# Designing a minibinder against a YdhG-like protein

The starting design is a helical minibinder of 82 residues, resting its third and fourth helices against a YdhG-like domain-containing protein from Blastococcus. Every complex described here is a model, and every binding outcome is predicted from those models rather than measured.

Target: MSGPEPFPDEAVRGYVDALTPDGRALFDRFSALVLAEHPEATMTWAYAMPTFVVGERRLHVGVWKHGLSLYGWDADRSGGFCDRYPTLCGDRGTLKLPHREMARIPDEHLRDLVRATFAA

Starting binder: GMTAEEKVREIIARIYENGGADKAEEFFQKNPKMSPRKKAFAKLVLENLVKEKDEIAALRFIDFLLDLDDEDLIDELRELLQ

Backbone model:
């Protein structure tokens, strides 16, 4: 039995392969947490970035010099994330997760965010 | 005082106007301070902005420009698109 393909979309694979080692580590960590919560999640290319798909929900994940940026999230449905990290949730359109902040955030809190983001 | 984000939103509005997207593309491609990789990415993000015209596309473009960390470049582009 073979497992799921890590990056089935060619554009996603090209994007991820071009990441710096630090950027790739952040992306891989976050991706693993998404798949842990939603093994059925697929990945596509939209808005020039990798996009996780669960049912009708989409979460777009960009990797910048300073960290991760998430698009398609909702501060009002963040699974407690914005209560714990209010300064990261000031911009309702983009959730910016700088490298330094990601190092301090436990996987559990990121999984809560993912779970809330994809809840029906 | 306008914030950098507010300046970029003005740029976006002008990009949607007569010839604005073409001017912005030319500006990026002719900018000697931008590496070929950054020029290629600028093209992708700008094309996405013009195609989608929604808030996610706008946020992506804003983040691209802000990540360049070059307020003078933003001001020059704003002036070009007036």
């Amino acid at each position: 039995m073979s497992g799921p393909e890590p990056f089935p979309d060619e554009a996603v694979r090209g994007y991820v392969d071009a990441l710096t080692p630090d950027g790739r580590a952040l992306f891989d960590r976050f991706s693993a947490l998404v798949l842990a919560e939603h093994p059925e999640a697929t990945m596509t290319w939209a808005y020039a970035m990798p996009t996780f798909v669960v049912g009708e929900r989409r979460l777009h994940v960009g990797v910048w010099k300073h960290g991760l940026s998430l698009y398609g999230w909702d501060a009002d449905r963040s699974g407690g994330f914005c209560d714990r990290y209010p300064t990261l949730c000031g911009d309702r359109g983009t959730l910016k997760l700088p490298h330094r902040e990601m190092a301090r955030i436990p996987d559990e809190h990121l999984r809560d965010l993912v779970r809330a983001t994809f809840a029906a | 005082g306008m914030t950098a984000e507010e300046k970029v939103r003005e740029i976006i509005a002008r990009i949607y106007e007569n010839g604005g997207a073409d001017k912005a593309e030319e500006f990026f491609q002719k900018n000697p301070k931008m590496s070929p990789r950054k020029k290629a990415f600028a093209k992708l993000v700008l094309e996405n902005l013009v195609k989608e015209k929604d808030e996610i596309a706008a946020l992506r473009f804003i983040d691209f420009l802000l990540d360049l960390d070059d307020e003078d470049l933003i001001d020059e582009l704003r002036e070009l698109l007036q």

Binder residues N48, E52, D54, I56 and A57 gather around target Y47, which sits in a loop. Further along helix 4, L59 and D63 face a target strand at Y71. Each variant is compared with the parent sequence, the best design up to that point. All mutations are in the binder, and target residues are labelled as such.

## Helix 4 and the flanks of the site

Problem 1. E5, in helix 1, lies near the like charge of target D91, and N48, in helix 3, rests against target Y47. What do E5N and N48L do?

Solution. Predicted binding is far weaker, and the model finds no reliable placement. Removing a repulsion should be harmless, so suspicion falls on leucine beside target Y47, though it is not tested alone.

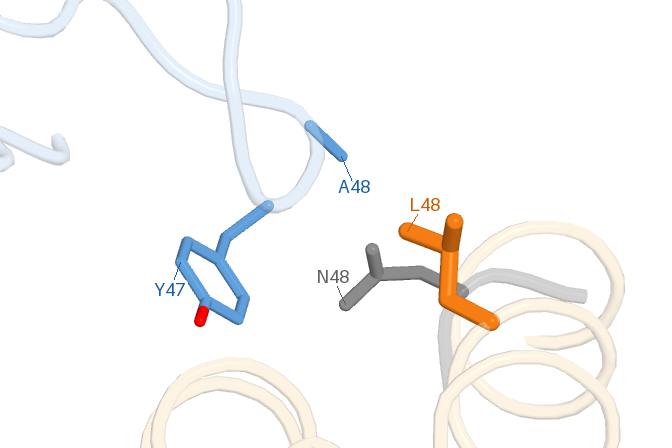
N48L overlaid on the parent's pose near target Y47 and A48, with old side chains gray, new ones orange and target residues blue. The close-ups each come from a single predicted structure, whose polar contacts are dashed; the discussion ignores those that don't recur across predictions.

Problem 2. In helix 4, L59 touches target Y71 and G93, while D63 hydrogen-bonds to target Y71 and forms a salt bridge with target K96. F64 has no lasting partner. How does L59A with D63N and F64E fare?

Solution. The calculation strongly disfavors it and leaves the pose uncertain. Alanine offers less surface and asparagine has no charge, so both packing and the salt bridge may suffer.

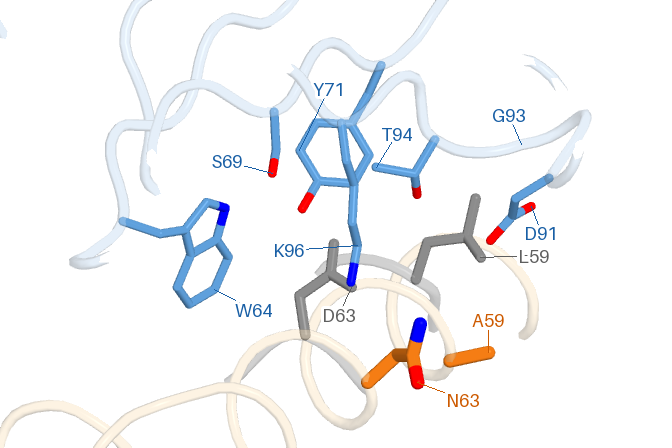
D63N and L59A overlaid on the parent's pose near target Y71, G93 and K96.

Problem 3. R37, in helix 3, only grazes target A18. What if R37N accompanies D63N at the salt bridge?

Solution. The pair is expected to reduce affinity sharply, with no dependable pose. Since R37 makes so little contact, losing the charge opposite target K96 is the likelier cause.

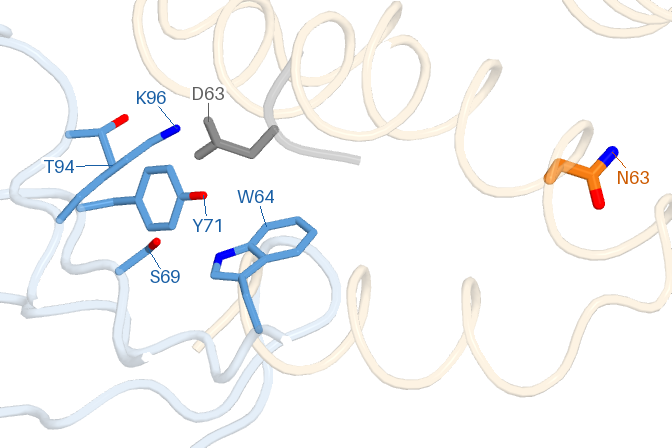
D63N overlaid on the parent's pose near target Y71 and K96.

Problem 4. E5R reverses the charge near target D91, and D67F replaces a helix 4 residue that brushes target W64 and K65. Which way does the prediction move?

Solution. Toward weaker binding. F67 lies against target W64, but R5 only skims target D91 and R92. An acid may suit the neighborhood of target K65 better, although the contacts do not settle this.

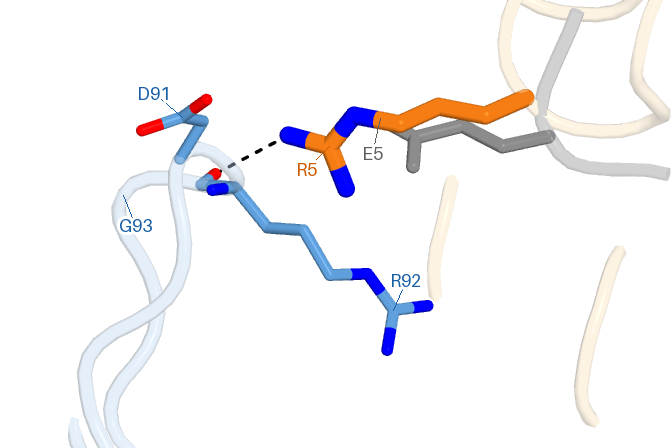
E5R beside target D91, R92 and G93.

Problem 5. A57 touches target Y47, L59 meets target Y71 and G93, and D63 pairs with target K96. What follows from A57G, L59M and D63E?

Solution. Predicted binding is much weaker. E63 keeps the salt bridge and hydrogen-bonds to target W64, S69 and Y71, and D67 engages target K65. However, G57 nearly loses target Y47, and M59 touches target Y71 but no longer G93. Thinner packing and a helix-loosening glycine may outweigh the polar gains.

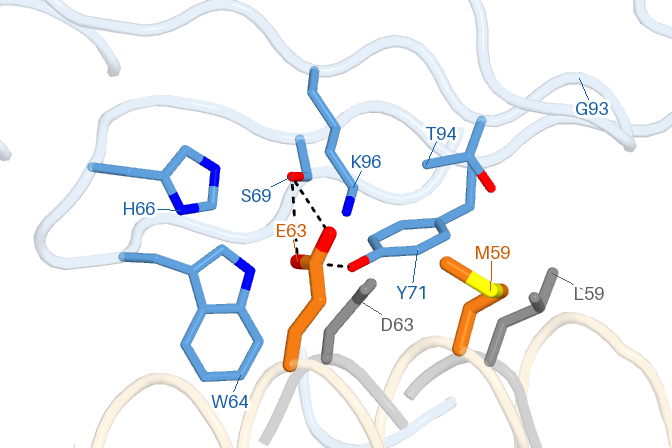
D63E and L59M near target W64, S69, Y71 and K96.

## Around target Y47 and along helix 4

Problem 6. E52, in helix 3, and D54, in the following loop, both lie against target Y47, and D54 hydrogen-bonds to it. How are E52Y and D54F received?

Solution. They are heavily disfavored by the calculation, which cannot place the binder with confidence. Phenylalanine cannot supply the hydrogen bond, and the added rings may crowd the target tyrosine.

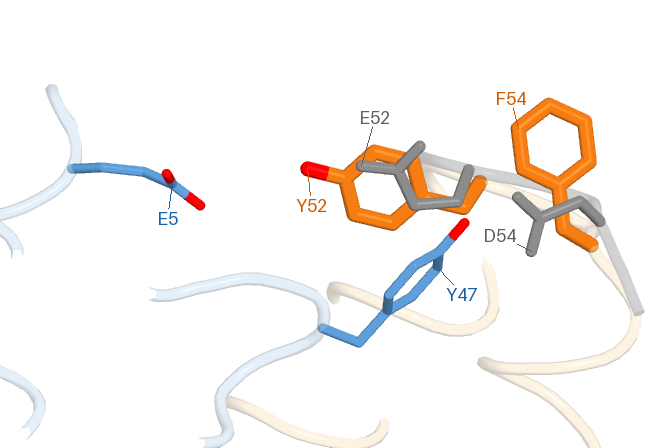
D54F and E52Y with target E5 and Y47.

Problem 7. A57V enlarges a contact with target Y47, D63N neutralizes the partner of target K96, and F64Y alters a residue with no steady contact. What is the result?

Solution. Predicted affinity drops steeply and the pose is unresolved. D63N is again a suspect, though valine may also fit poorly where alanine sits.

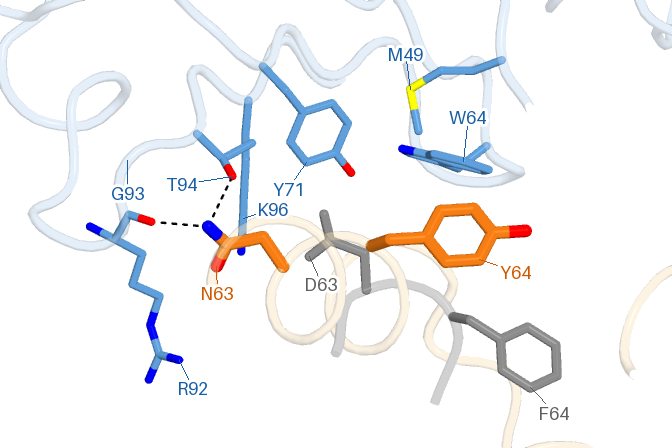
D63N and F64Y near target W64, Y71 and K96.

Problem 8. R37H changes the residue grazing target A18, while D54T and D63M replace the acids bonded to target Y47 and Y71. How does this variant compare?

Solution. Its predicted binding is far weaker, and no trustworthy pose emerges. Methionine cannot form a salt bridge, and threonine may not reproduce the aspartate's hydrogen bond.

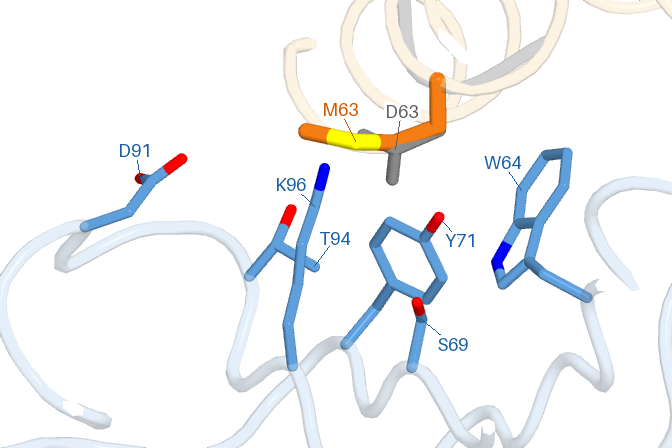
D63M overlaid on the parent's pose near target S69, Y71 and K96.

Problem 9. E52 touches target Y47, and I56, in helix 4, nestles among target Y47, H60 and Y71. What happens with E52D and I56N?

Solution. They are expected to reduce affinity, and the binder shifts. D52 has no stable contact, while N56 touches target G93 and hydrogen-bonds to target T94. D54 and A57 leave target Y47, as F41, L44 and L59 find new contacts. Isoleucine's nonpolar bulk probably helps hold the original arrangement.

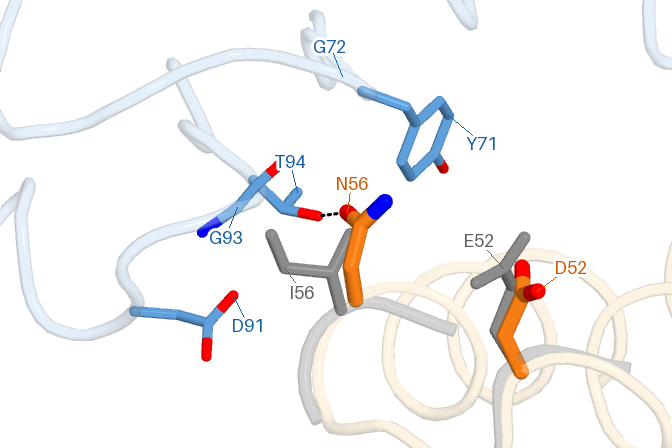
I56N and E52D near target Y71, G93 and T94, with the parent overlaid on the new pose.

Problem 10. D54N, D63A and D67S remove the acids facing target Y47, K96 and K65, respectively. What does the calculation make of this?

Solution. It disfavors the variant by a wide margin and gives no convincing pose. Alanine can make neither of D63's polar bonds, a plausible cause that cannot be separated from the other losses.

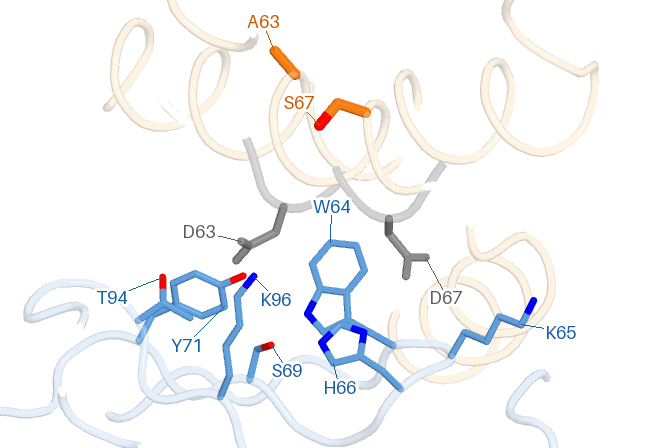
D63A and D67S overlaid on the parent's pose near target K65, Y71 and K96.

Problem 11. R37 hardly reaches target A18, and F64 has no consistent partner. What do R37S and F64Y bring?

Solution. Weaker predicted binding. S37 makes no steady contact, yet Y64 meets target W64, D63 hydrogen-bonds to target S69, and D67 bonds to the backbone of target K65. These contacts do not explain the decline.

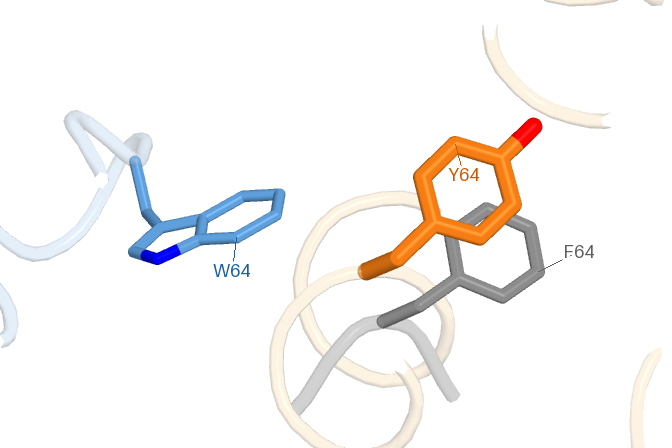
F64Y beside target W64.

Problem 12. D54 and A57 flank target Y47, and D63 bonds to target Y71 and K96. How does D54L with A57F and D63M perform?

Solution. The set is expected to reduce affinity greatly, and the binder's position is uncertain. Nonpolar side chains cannot replace the acids' bonds, and a ring at position 57 may be too large.

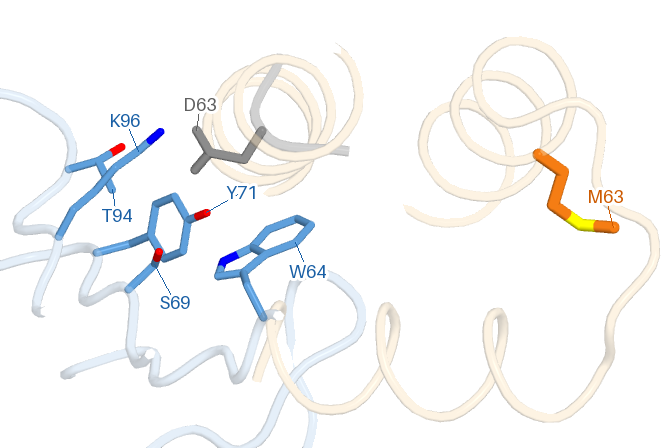
D63M overlaid on the parent's pose near target W64, Y71 and K96.

## Helix 3 and helix 4 across the target's loop and strands

Problem 13. In helix 3, L44 has no persistent target contact and N48 leans on target Y47. What comes of L44D and N48S?

Solution. The pair is expected to enhance affinity and joins the parent sequence. S48 still touches target Y47, and D44 brushes target A48. F41 gains target Y15 and D67 engages target K65, while I56 loses target Y71. Smaller side chains may let helix 3 settle closer, but neither mutation can be credited alone.

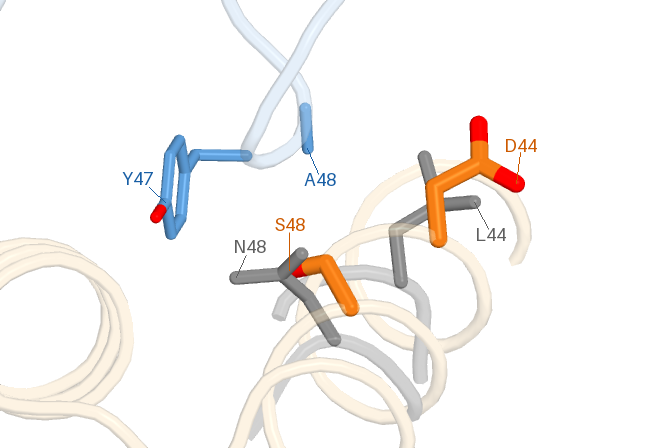
N48S and L44D beside target Y47 and A48.

Problem 14. I56 now contacts target Y47 and H60, while D63 touches target W64 and bonds to target Y71 and K96. What is predicted for I56H with D63M?

Solution. Much weaker binding, without a reliable pose. A polar ring at a nonpolar contact and a nonpolar chain at a charged one probably both mismatch their surroundings.

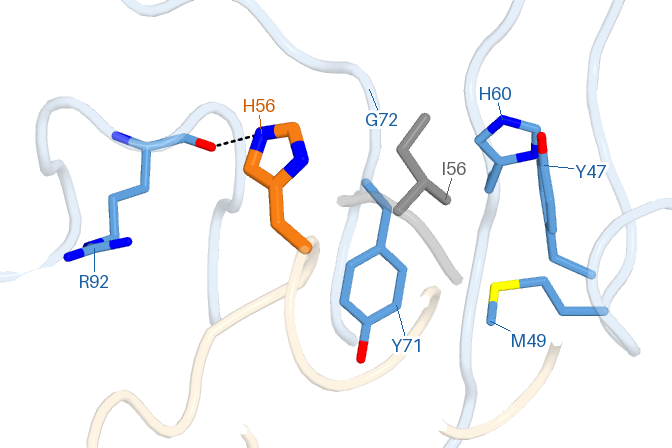
I56H near target Y47, H60 and Y71.

Problem 15. V45, in helix 3, skims target A48, S48 touches target Y47, and D54 hydrogen-bonds to that tyrosine. How do V45W, S48L and D54F fare?

Solution. The calculation strongly disfavors them and cannot settle on a pose. As in the earlier variants with L48 or F54, crowding around the target loop is a reasonable inference.

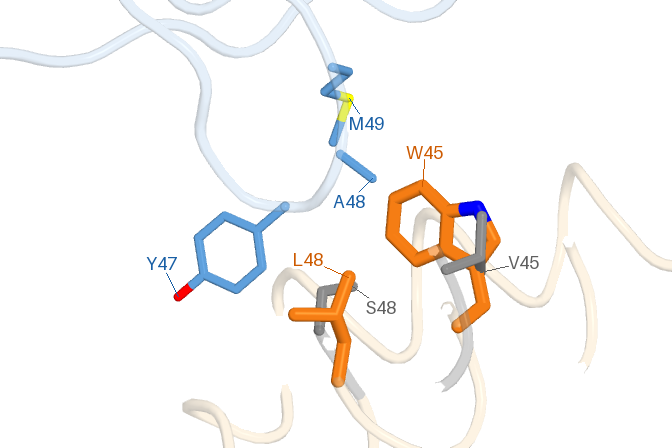
V45W and S48L near target Y47, A48 and M49.

Problem 16. S35, in a loop, has no steady contact, and F41, in helix 3, touches target Y15. R60, in helix 4, hydrogen-bonds to the backbone of target Y47 and A48 and lies against target M49 and W64. What do S35T, F41H and R60Y do?

Solution. Predicted binding is far stronger, and all three enter the parent sequence. Y60 bonds to the backbone of target A48 and fits among target A48, M49, W64 and Y71. H41 keeps target Y15 and adds its own bond to that same backbone. I56 gains target G72, while T35 still has no steady partner. Rings that both pack and donate a hydrogen bond seem suited to this surface, though their separate contributions are unknown.

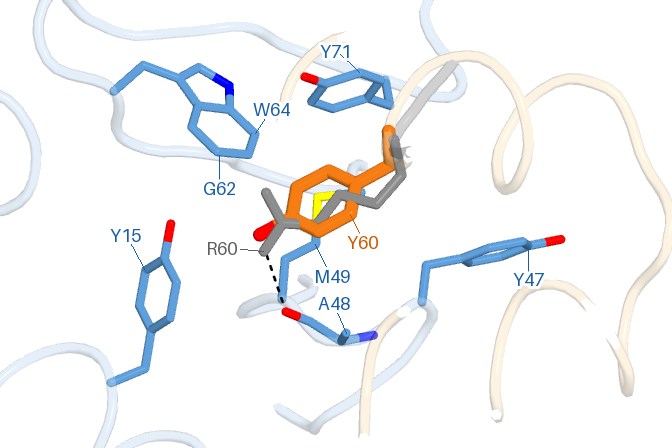
R60Y among target A48, M49, W64 and Y71.

Problem 17. R37 now touches target G14 and A18 and hydrogen-bonds to the backbone of target G14, while L59 rests on target Y71. What is the effect of R37L and L59Q?

Solution. Predicted binding is essentially unchanged, so the parent sequence stays. Q59 still meets target Y71, but L37 has no stable contact, H41 loses target Y15 and A48, and V45 loses target A48. These helix 3 contacts may be dispensable, or glutamine may compensate in a way the contacts do not show.

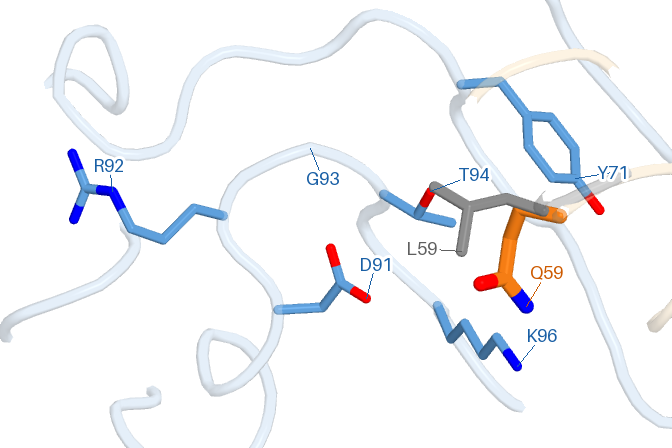
L59Q near target Y71, G93 and K96.

## The resulting design and the target's preferences

The best design is variant 16, carrying S35T, F41H, L44D, N48S and R60Y. Its interface is modelled with confidence, and its predicted binding is far stronger than that of the starting design.

Final binder: GMTAEEKVREIIARIYENGGADKAEEFFQKNPKMTPRKKAHAKDVLESLVKEKDEIAALYFIDFLLDLDDEDLIDELRELLQ

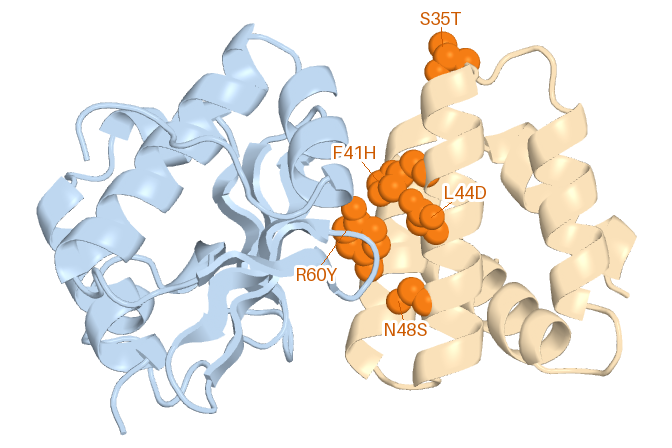
The final complex, with the target pale blue, the binder pale orange and the changed side chains as orange spheres.

Because the mutations came in groups, each preference is an inference. Around target Y47, the predictions favor a close fit: a small S48 and A57, the longer acid E52, a nonpolar I56 and a hydrogen-bonding D54. At binder position 60 they favor a tyrosine that lies among target M49, W64 and Y71 and bonds to the backbone of target A48, in company with H41 and D44 on helix 3.

They also favor aspartate at binder position 63, facing target Y71 and K96. Every variant replacing it is strongly disfavored, even the one with glutamate. Beyond it, F64 meets target W64, and the acids D67 and D69 engage target K65. Positions 37 and 59 appear more tolerant, at least of leucine and glutamine together.

The predictions argue against bulky replacements around target Y47, polar residues at binder position 56, and giving up either D54 or D63.